Mutations in a nanobody designed against the Paenibacillus toxin RelE

The target was RelE, an addiction module toxin from Paenibacillus, and the sequence used may represent just one domain of it.

Target sequence: MYKVEIYEDEYGDSELKDWLRELKRRKNHGIKEARIVLNQIHYCIERIKWEGTYVPGQIAKHIVDDIWELRPDKYRVMFFQVKEGRFILLNHFRKETQKTPPKQIRKAIQLRDDWNKRNH

Starting nanobody sequence: QVQLQESGGGLVQAGGSLRLSCTTSGFTFSSAYLSWFRQAPGEEREFVGAIYGDGDYIDYADSVKGRFTISRDNAKNTFYLQMNSLKTEDTAVYYCAKMEFDIITRHPEDFDYWGQGTQVTVSS

The two are predicted to dock like this:
């Protein structure tokens, strides 16, 4: 099965991990919407762990270059595939429009390029 | 519903061996990212090692590499920590842990479910 990792910068910081921690705090305080989003994230991650990118467009979609997006509920999580059957999750955003915002694509590319520089 | 239970801790002389077990339930074992941590008195939890339940990935902390081995028995939903060549600095409470997303990490703050811990004491 594929392995999944979350991007961290050179200081060990991750916007995506910070968001997931906030969702977990909200879930632990009984917020149903946070539980639903976390469950959808789990489902999407499980699908790509077992099927890679050969999943329905509701789960993951190719965006540009080697950049893909996971589609948990009303959120999007950008990712790319590295060697040895591993996916790196990058950034997230809330879906407000039909198209992925160019700002979010540029951020995903920046994080991927940083990962590649530090992880040959 | 997720449950983790450690066993196999005890008192052992330096240079000895000990095998810890973590029995699990409430999730699909073969897809899980499962980890061992340890905590000495007055210190923070330290990563020891991790395994994916499909056996496709195993990771060890540098301080235990070559001395400790992680293995699994998927039929029993159990994974193990075989500790050889034990040193007094290996004395700690050992925990098994699981996170909700089953992703690669060494950070204890990323883990959501913890066992109760089992004491390992290595005497000189």
């Amino acid at each position: 099965m594929y392995k999944v990792e979350i991007y961290e910068d050179e200081y060990g910081d991750s916007e995506l991990k910070d968001w997931l921690r906030e969702l977990k705090r909200r879930k632990n305080h009984g917020i149903k919407e946070a539980r639903i989003v976390l469950n959808q994230i789990h489902y999407c991650i499980e699908r790509i762990k077992w099927e890679g990118t050969y999943v329905p467009g509701q789960i993951a979609k190719h965006i540009v270059d080697d950049i893909w997006e996971l589609r948990p509920d009303k959120y999007r999580v950008m990712f790319f595939q590295v060697k040895e059957g591993r996916f790196i999750l990058l950034n997230h955003f809330r879906k407000e429009t039909q198209k992925t915002p160019p700002k979010q694509i540029r951020k995903a590319i920046q994080l991927r390029d940083d990962w590649n520089k530090r992880n040959h | 519903q997720v449950q983790l239970q450690e066993s196999g801790g005890g008192l052992v002389q330096a240079g000895g061996s000990l095998r810890l077990s973590c029995t699990t339930s409430g999730f699909t074992f073969s897809s899980a990212y499962l980890s061992w941590f340890r905590q000495a008195p007055g210190e923070e939890r330290e990563f020891v090692g991790a395994i994916y339940g499909d056996g496709d990935y195993i990771d060890y902390a540098d301080s235990v590499k070559g001395r400790f081995t992680i293995s699994r028995d998927n039929a029993k939903n159990t994974f193990y920590l075989q500790m050889n060549s034990l040193k007094t600095e290996d004395t700690a409470v050992y925990y098994c842990a699981k996170m909700e997303f089953d992703i690669i990490t060494r950070h204890p703050e990323d883990f959501d479910y913890w066992g109760q811990g089992t004491q390992v004491t290595v005497s000189s």

The site on RelE combined an N-terminal stretch, including a strand from Lys3 to Ile6, with a helical surface. The helices offered hydrophobic side chains such as Leu20, Ile41 and Ile45, along with a basic row formed by Lys17, Arg21, Lys24 and Lys27. All the structures and binding outcomes described here were computed, and none was measured.

In the starting model, the nanobody's CDR3 supplied most of the interface. Its Phe101 lay against the hydrophobic helical patch, Ile103 and Ile104 ran along the target strand, and Glu100, Asp110 and Asp112 formed salt bridges with the basic row. CDR2 covered target Met1 and Lys3, while CDR1 reached target Lys49 and Trp50. Each step was made on the best design so far, called the baseline, and compared with it.

Step 1. Ser31Trp in CDR1 with Glu100Gln in CDR3 was predicted to come out behind the baseline. Trp31 kept the serine's contacts with target Lys49 and Trp50 and added packing against Met1. Gln100 gave up the salt bridge to target Lys27 and made a backbone hydrogen bond to His42, while CDR2 lost some of its hold on target Met1 and Lys3. Either the missing charge or the bulky indole could have been responsible.

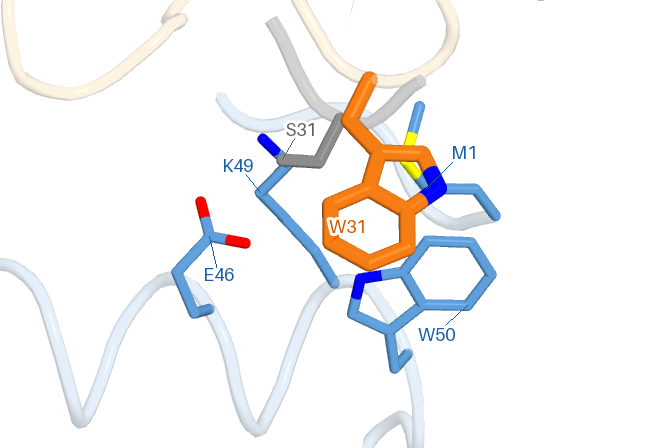
Ser31Trp is shown with the old side chain in gray, the new one in orange, and target Met1, Glu46, Lys49 and Trp50 in blue. The close-ups each come from a single predicted structure, whose polar contacts are dashed; some don't hold up in repeat predictions, and the text doesn't count them.

Step 2. The variant combining Ser31Trp with Ile103Phe in CDR3 was expected to bind less strongly than the baseline. Trp31 again reached target Met1, and binder Asp54 again lost its hydrogen bond to the Met1 backbone. Phe103 rested on target Val4 and Ile6 just as isoleucine had, so the larger ring found no new partner. The tryptophan was common to both setbacks, but it was never tried alone.

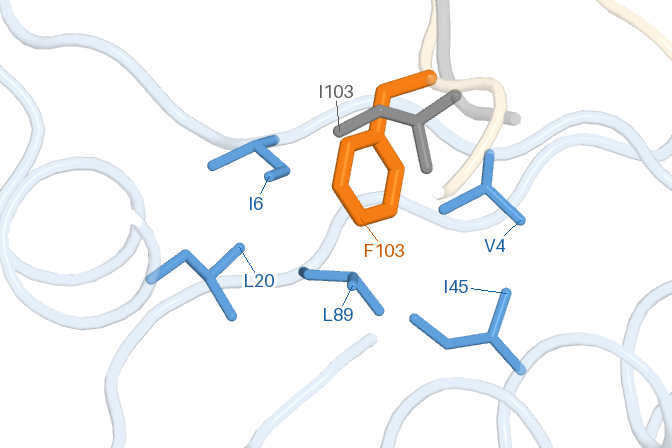
Ile103Phe is shown with target Val4, Ile6, Leu20, Ile45 and Leu89.

Step 3. For Tyr52Gly in CDR2, the prediction was essentially no change, and the baseline stayed as it was. Removing the ring ended its packing against target Met1 and Lys3. Binder Ser31 also came away from target Trp50, and the hydrogen bond from binder Asp54 to target Met1 disappeared. These contacts apparently contributed little on balance in this design.

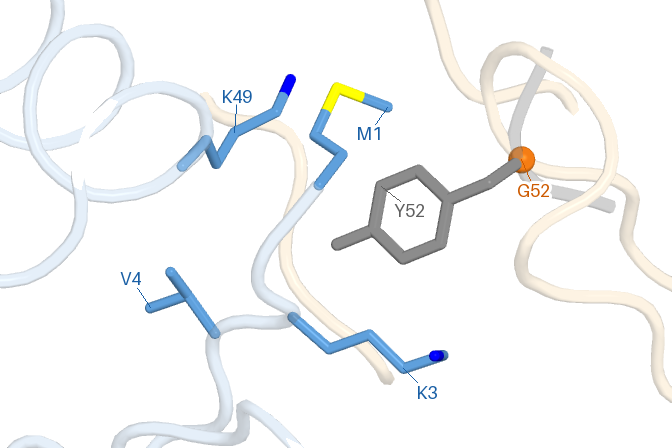
Tyr52Gly is shown with target Met1, Lys3, Val4 and Lys49.

Step 4. With Ile104Glu in CDR3, computed binding was greatly weakened relative to the baseline. Isoleucine had leaned on target Arg86 while making a backbone-to-backbone hydrogen bond with Val4. Glutamate kept that bond, touched target Lys3 and even formed a salt bridge with Arg86, but it also brought its charge close to target Glu5. Repulsion, and the cost of stripping water from a carboxylate, plausibly outweighed the new ion pair.

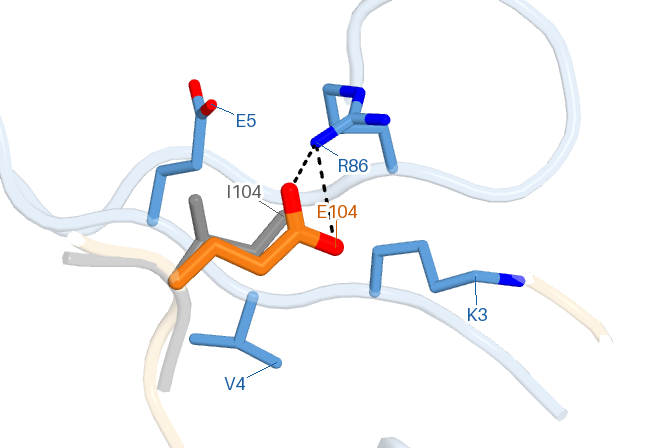
Ile104Glu is shown with target Lys3, Val4, Glu5 and Arg86.

Step 5. Against the baseline, Ser31Asp with Asp112Pro in CDR3 lost heavily on predicted affinity. The nanobody could not be placed reliably on the target, so there were no new contacts to interpret. Proline could not have kept the salt bridge to target Lys24 and may have distorted the loop, but its effect could not be separated from that of the new acid in CDR1.

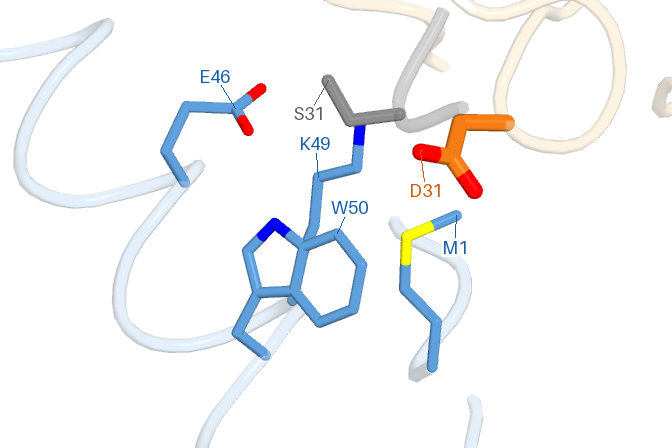
Ser31Asp is shown with target Met1, Glu46, Lys49 and Trp50.

Step 6. Asp112His alone was predicted to fall behind the baseline. Histidine still lay against target Lys24, but the aspartate's salt bridge was gone, and no other contact changed. This suggested that the lysine needed an opposite charge, which a largely neutral imidazole could not provide.

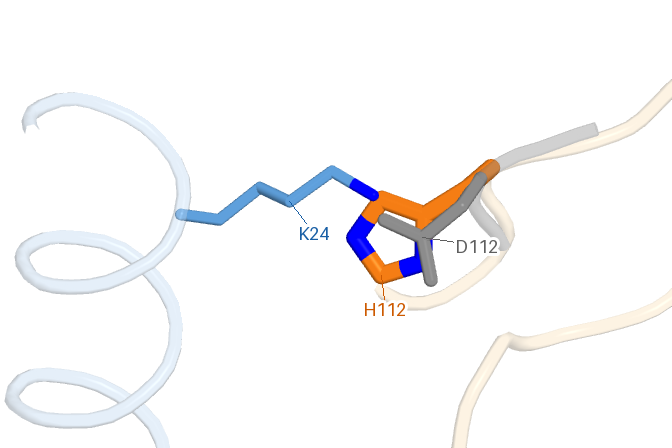
Asp112His is shown with target Lys24.

Step 7. The Asp112Ser variant probably bound less strongly than the baseline, according to the model. Serine replaced the salt bridge to target Lys24 with a hydrogen bond, and binder Phe101 lost its contact with the same lysine. A neutral polar partner thus seemed insufficient too, which again pointed to the value of the charge.

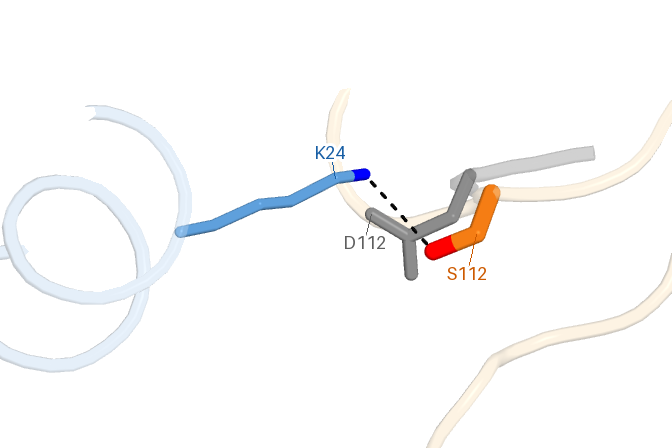
Asp112Ser is shown with target Lys24.

Step 8. Ser30Gly in CDR1 with Asp112Thr registered as a predicted regression, leaving the starting design as the baseline. Ser30 had only grazed target Met1 and Trp50, and glycine remained at the fringe near Met1. Thr112 scarcely reached target Lys24, binder Phe101 lost that lysine as well, and binder Asp54 lost its bond to target Met1. The result fitted the other replacements of Asp112, although the glycine may have contributed.

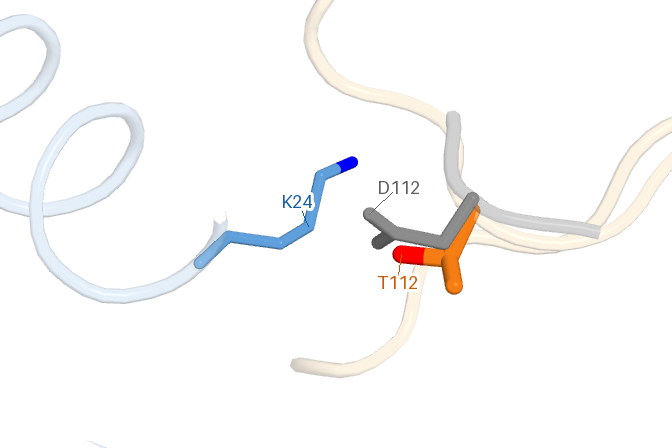
Asp112Thr is shown with target Lys24.

Step 9. With Ile104Gln, modelled binding was much weaker than in the baseline. Glutamine lay against target Glu5 and made a backbone hydrogen bond to Lys17, but the main-chain pairing with Val4 and the packing against Arg86 were lost. Binder Tyr52 and Asp54 also left target Met1, which binder Ser31 now touched. Since a neutral amide fared badly too, charge alone seemed unlikely to explain the glutamate result. A flexible, strongly polar side chain probably suited this place beside the strand poorly.

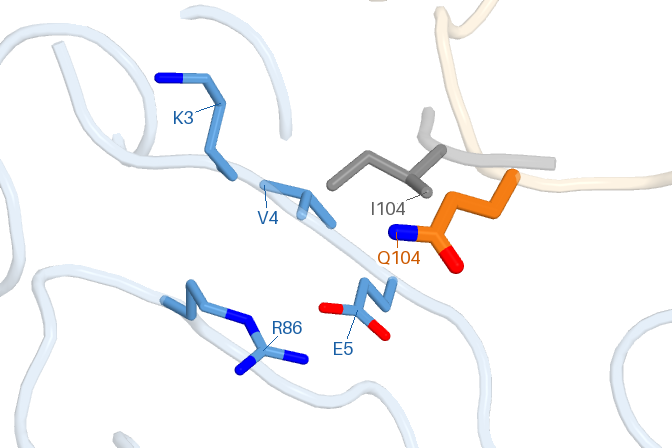
Ile104Gln is shown with target Lys3, Val4, Glu5 and Arg86.

Step 10. Against the baseline, Phe101Leu with His107Arg, both in CDR3, won on predicted affinity, and both mutations were carried forward. Leucine kept target Leu20, Ile41 and His42 but no longer reached Lys24, Leu38 or Ile45. Arginine turned the histidine's hydrogen bond to target Glu8 into a salt bridge with added packing, despite lying near the positive target Lys17. The ion pair or an easier fit of the smaller leucine could have explained the gain. Binder Asp54 lost its bond to target Met1 here too, so that bond appeared dispensable.

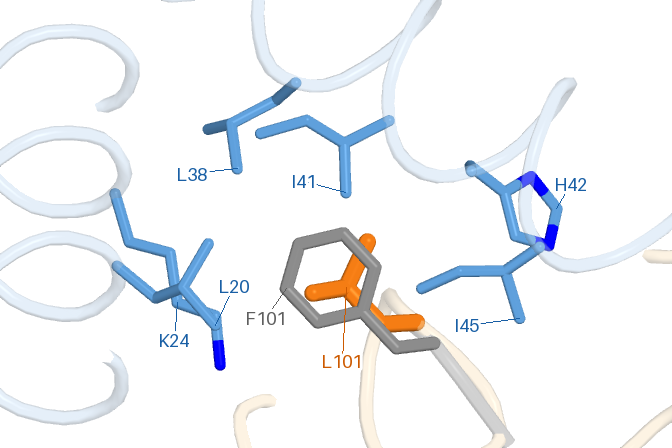
Phe101Leu is shown with target Leu20, Lys24, Leu38, Ile41, His42 and Ile45.

Step 11. Asp56Ser in CDR2 was predicted to come out ahead of the new baseline and was kept. Aspartate had packed against target Lys3 and formed a salt bridge with it, whereas serine only brushed Met1. The contacts did not explain the improvement, though exposed salt bridges often yield little once the cost of desolvation is paid.

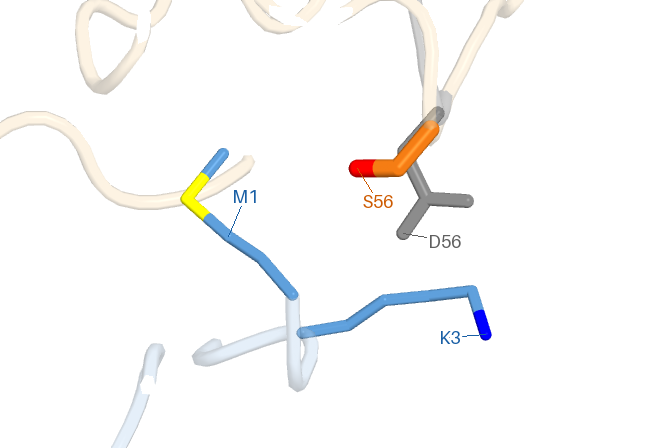
Asp56Ser is shown with target Met1 and Lys3.

Step 12. The Ile103Thr variant was expected to bind about as strongly as the baseline and was not adopted. Threonine held on to target Val4 and Ile6 but lost Ile45. Next to it, binder Asp102 lost hydrogen bonds to target His42 and Lys49, while CDR2 gained contacts with target Lys3 and Met1. Threonine shares isoleucine's branched shape, which may have preserved enough of the fit against the strand.

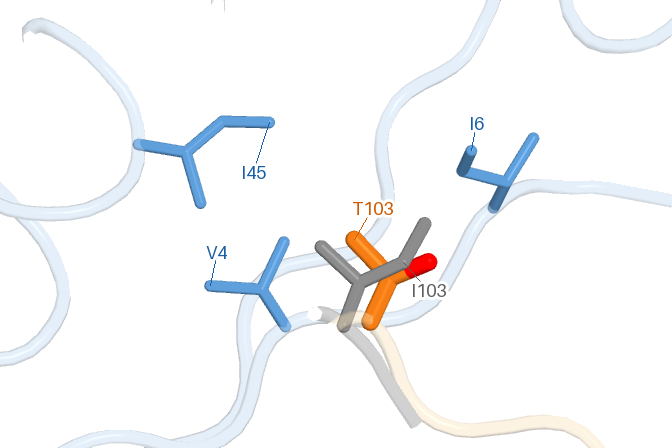
Ile103Thr is shown with target Val4, Ile6 and Ile45.

Step 13. Tyr52Val with Arg107Lys was computed as a regression from the baseline. Valine retained the tyrosine's contact with target Met1 but not the one with Lys49. Lys107 kept both the packing and the salt bridge with target Glu8, and no longer sat close to target Lys17. The earlier tolerance of glycine at position 52 hinted that arginine's broader guanidinium group mattered, but the baseline had since changed, and neither mutation was isolated.

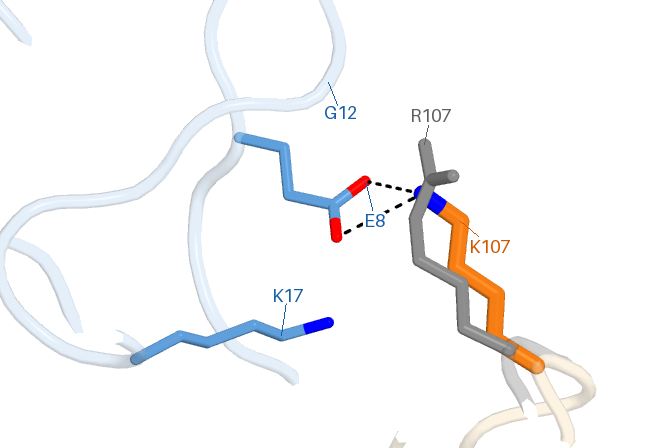
Arg107Lys is shown with target Glu8, Gly12 and Lys17.

Step 14. With Ile104Tyr, predicted binding was about unchanged, so the baseline stood. In this background isoleucine lay across target Lys3 and Glu5 and paired with the Val4 backbone, and tyrosine did the same. Binder Asp54 gained contact with target Trp50, as did binder Leu101 with target Ile45. The ring presumably covered the aliphatic parts of the strand's side chains in a way that glutamate and glutamine could not.

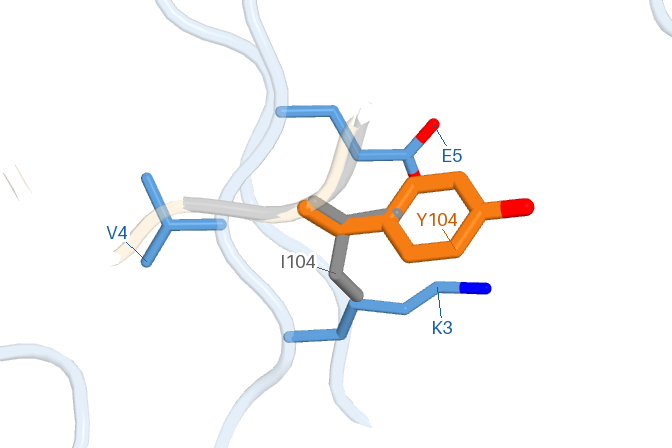
Ile104Tyr is shown with target Lys3, Val4 and Glu5.

Step 15. Against the baseline, Tyr52Ser with the reversion Leu101Phe lost on predicted affinity. Serine gave up target Lys49 and hardly reached Met1, while phenylalanine recovered target Lys24, Leu38 and Ile45. Alongside these changes, binder Ile103 lost target Ile45, and binder Asp102 exchanged its hydrogen bonds to target His42 and Lys49 for packing and a salt bridge with Lys49. The larger ring may have displaced its neighbours in the loop, although losing the tyrosine could also have caused the decline.

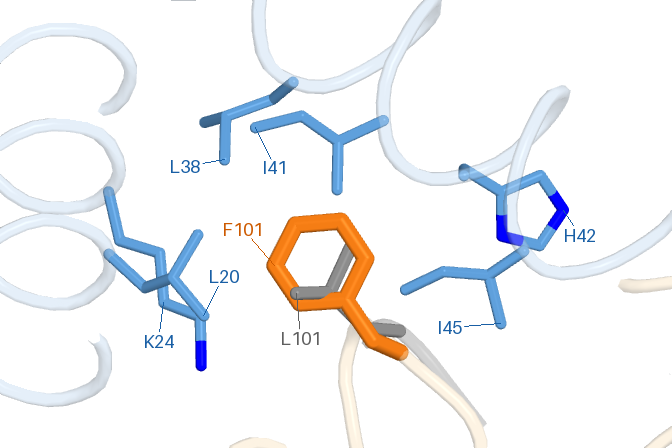
Leu101Phe is shown with target Leu20, Lys24, Leu38, Ile41, His42 and Ile45.

Step 16. Ile104Leu was predicted to come out roughly level with the baseline and was not kept. Leucine preserved the backbone bond to target Val4 and the packing against Lys3, though not against Glu5. Binder Tyr52 picked up target Tyr2 and Lys3, and binder Leu101 reached target Ile45, without net benefit. Hydrophobic surface seemed to matter more at position 104 than exact shape.

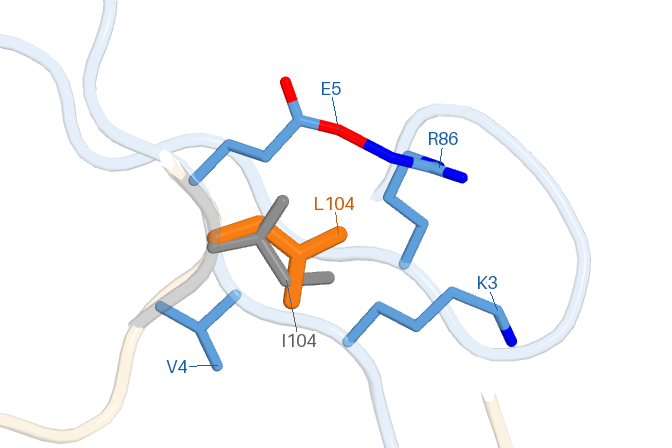
Ile104Leu is shown with target Lys3, Val4, Glu5 and Arg86.

Step 17. The Met99Gly variant, altered in CDR3, was expected to bind more strongly and became the baseline. Methionine had only skimmed target Lys24, and glycine made no lasting contact with the target. The new contacts appeared at binder Tyr52, which now lay against target Lys3 and hydrogen bonded to the backbones of Tyr2 and Val4. The effect was probably indirect, with extra room or backbone freedom letting the loops settle against the strand.

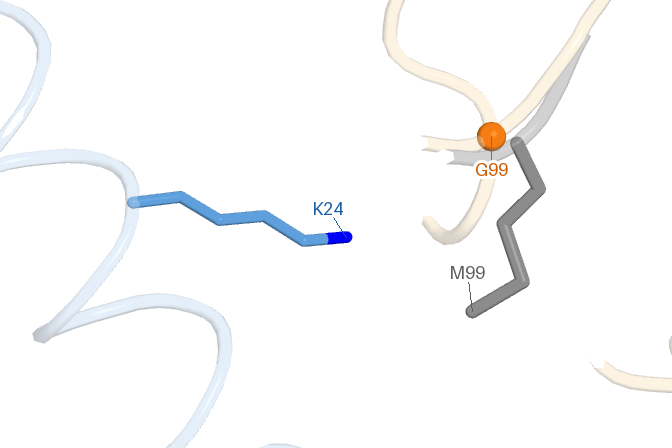
Met99Gly is shown with target Lys24.

The best design overall carried Asp56Ser, Met99Gly, Phe101Leu and His107Arg. Its predicted binding was far better than that of the starting nanobody, and its interface was modelled with confidence.

Final nanobody sequence: QVQLQESGGGLVQAGGSLRLSCTTSGFTFSSAYLSWFRQAPGEEREFVGAIYGDGSYIDYADSVKGRFTISRDNAKNTFYLQMNSLKTEDTAVYYCAKGELDIITRRPEDFDYWGQGTQVTVSS

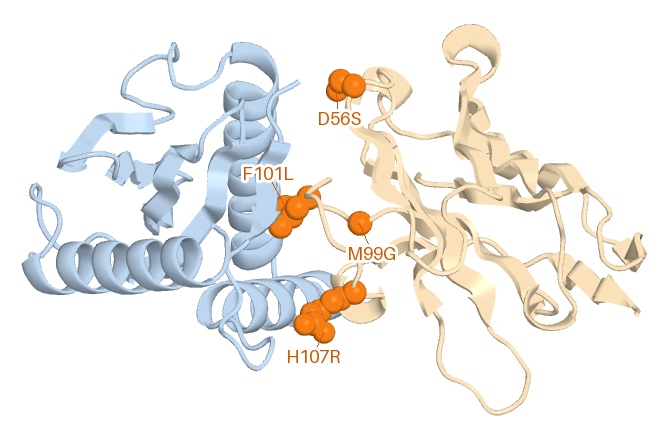
The whole final complex is shown with the target in pale blue, the binder in pale orange, and the side chains that differ from the start as orange spheres.

Taken together, the predictions favored a binder whose CDR3 bridged the target's strand and helices. Along the strand, they favored a largely hydrophobic residue at binder position 104, with its backbone paired to target Val4. Isoleucine, leucine and tyrosine all served there, while position 103 accepted isoleucine or threonine. Leucine at 101, against target Leu20, Ile41 and His42, was favored in combination with arginine at 107, facing target Glu8. Toward the basic helix, aspartate at 112 was preferred over every replacement tried. Binder Glu100 and Asp110 completed the salt bridges to that helix, though neither was tested alone.

Away from this core, the predictions favored glycine at binder position 99 and serine at 56, which in the final model hydrogen bonded to the backbone of target Met1. Binder Tyr52 ended up well engaged with the target's N-terminal stretch, although it had been dispensable at the start. The clearest things to avoid were glutamate or glutamine at 104 and loss of the negative charge at 112. Tryptophan and aspartate at 31 also appeared only in poorer variants, but always alongside a second mutation.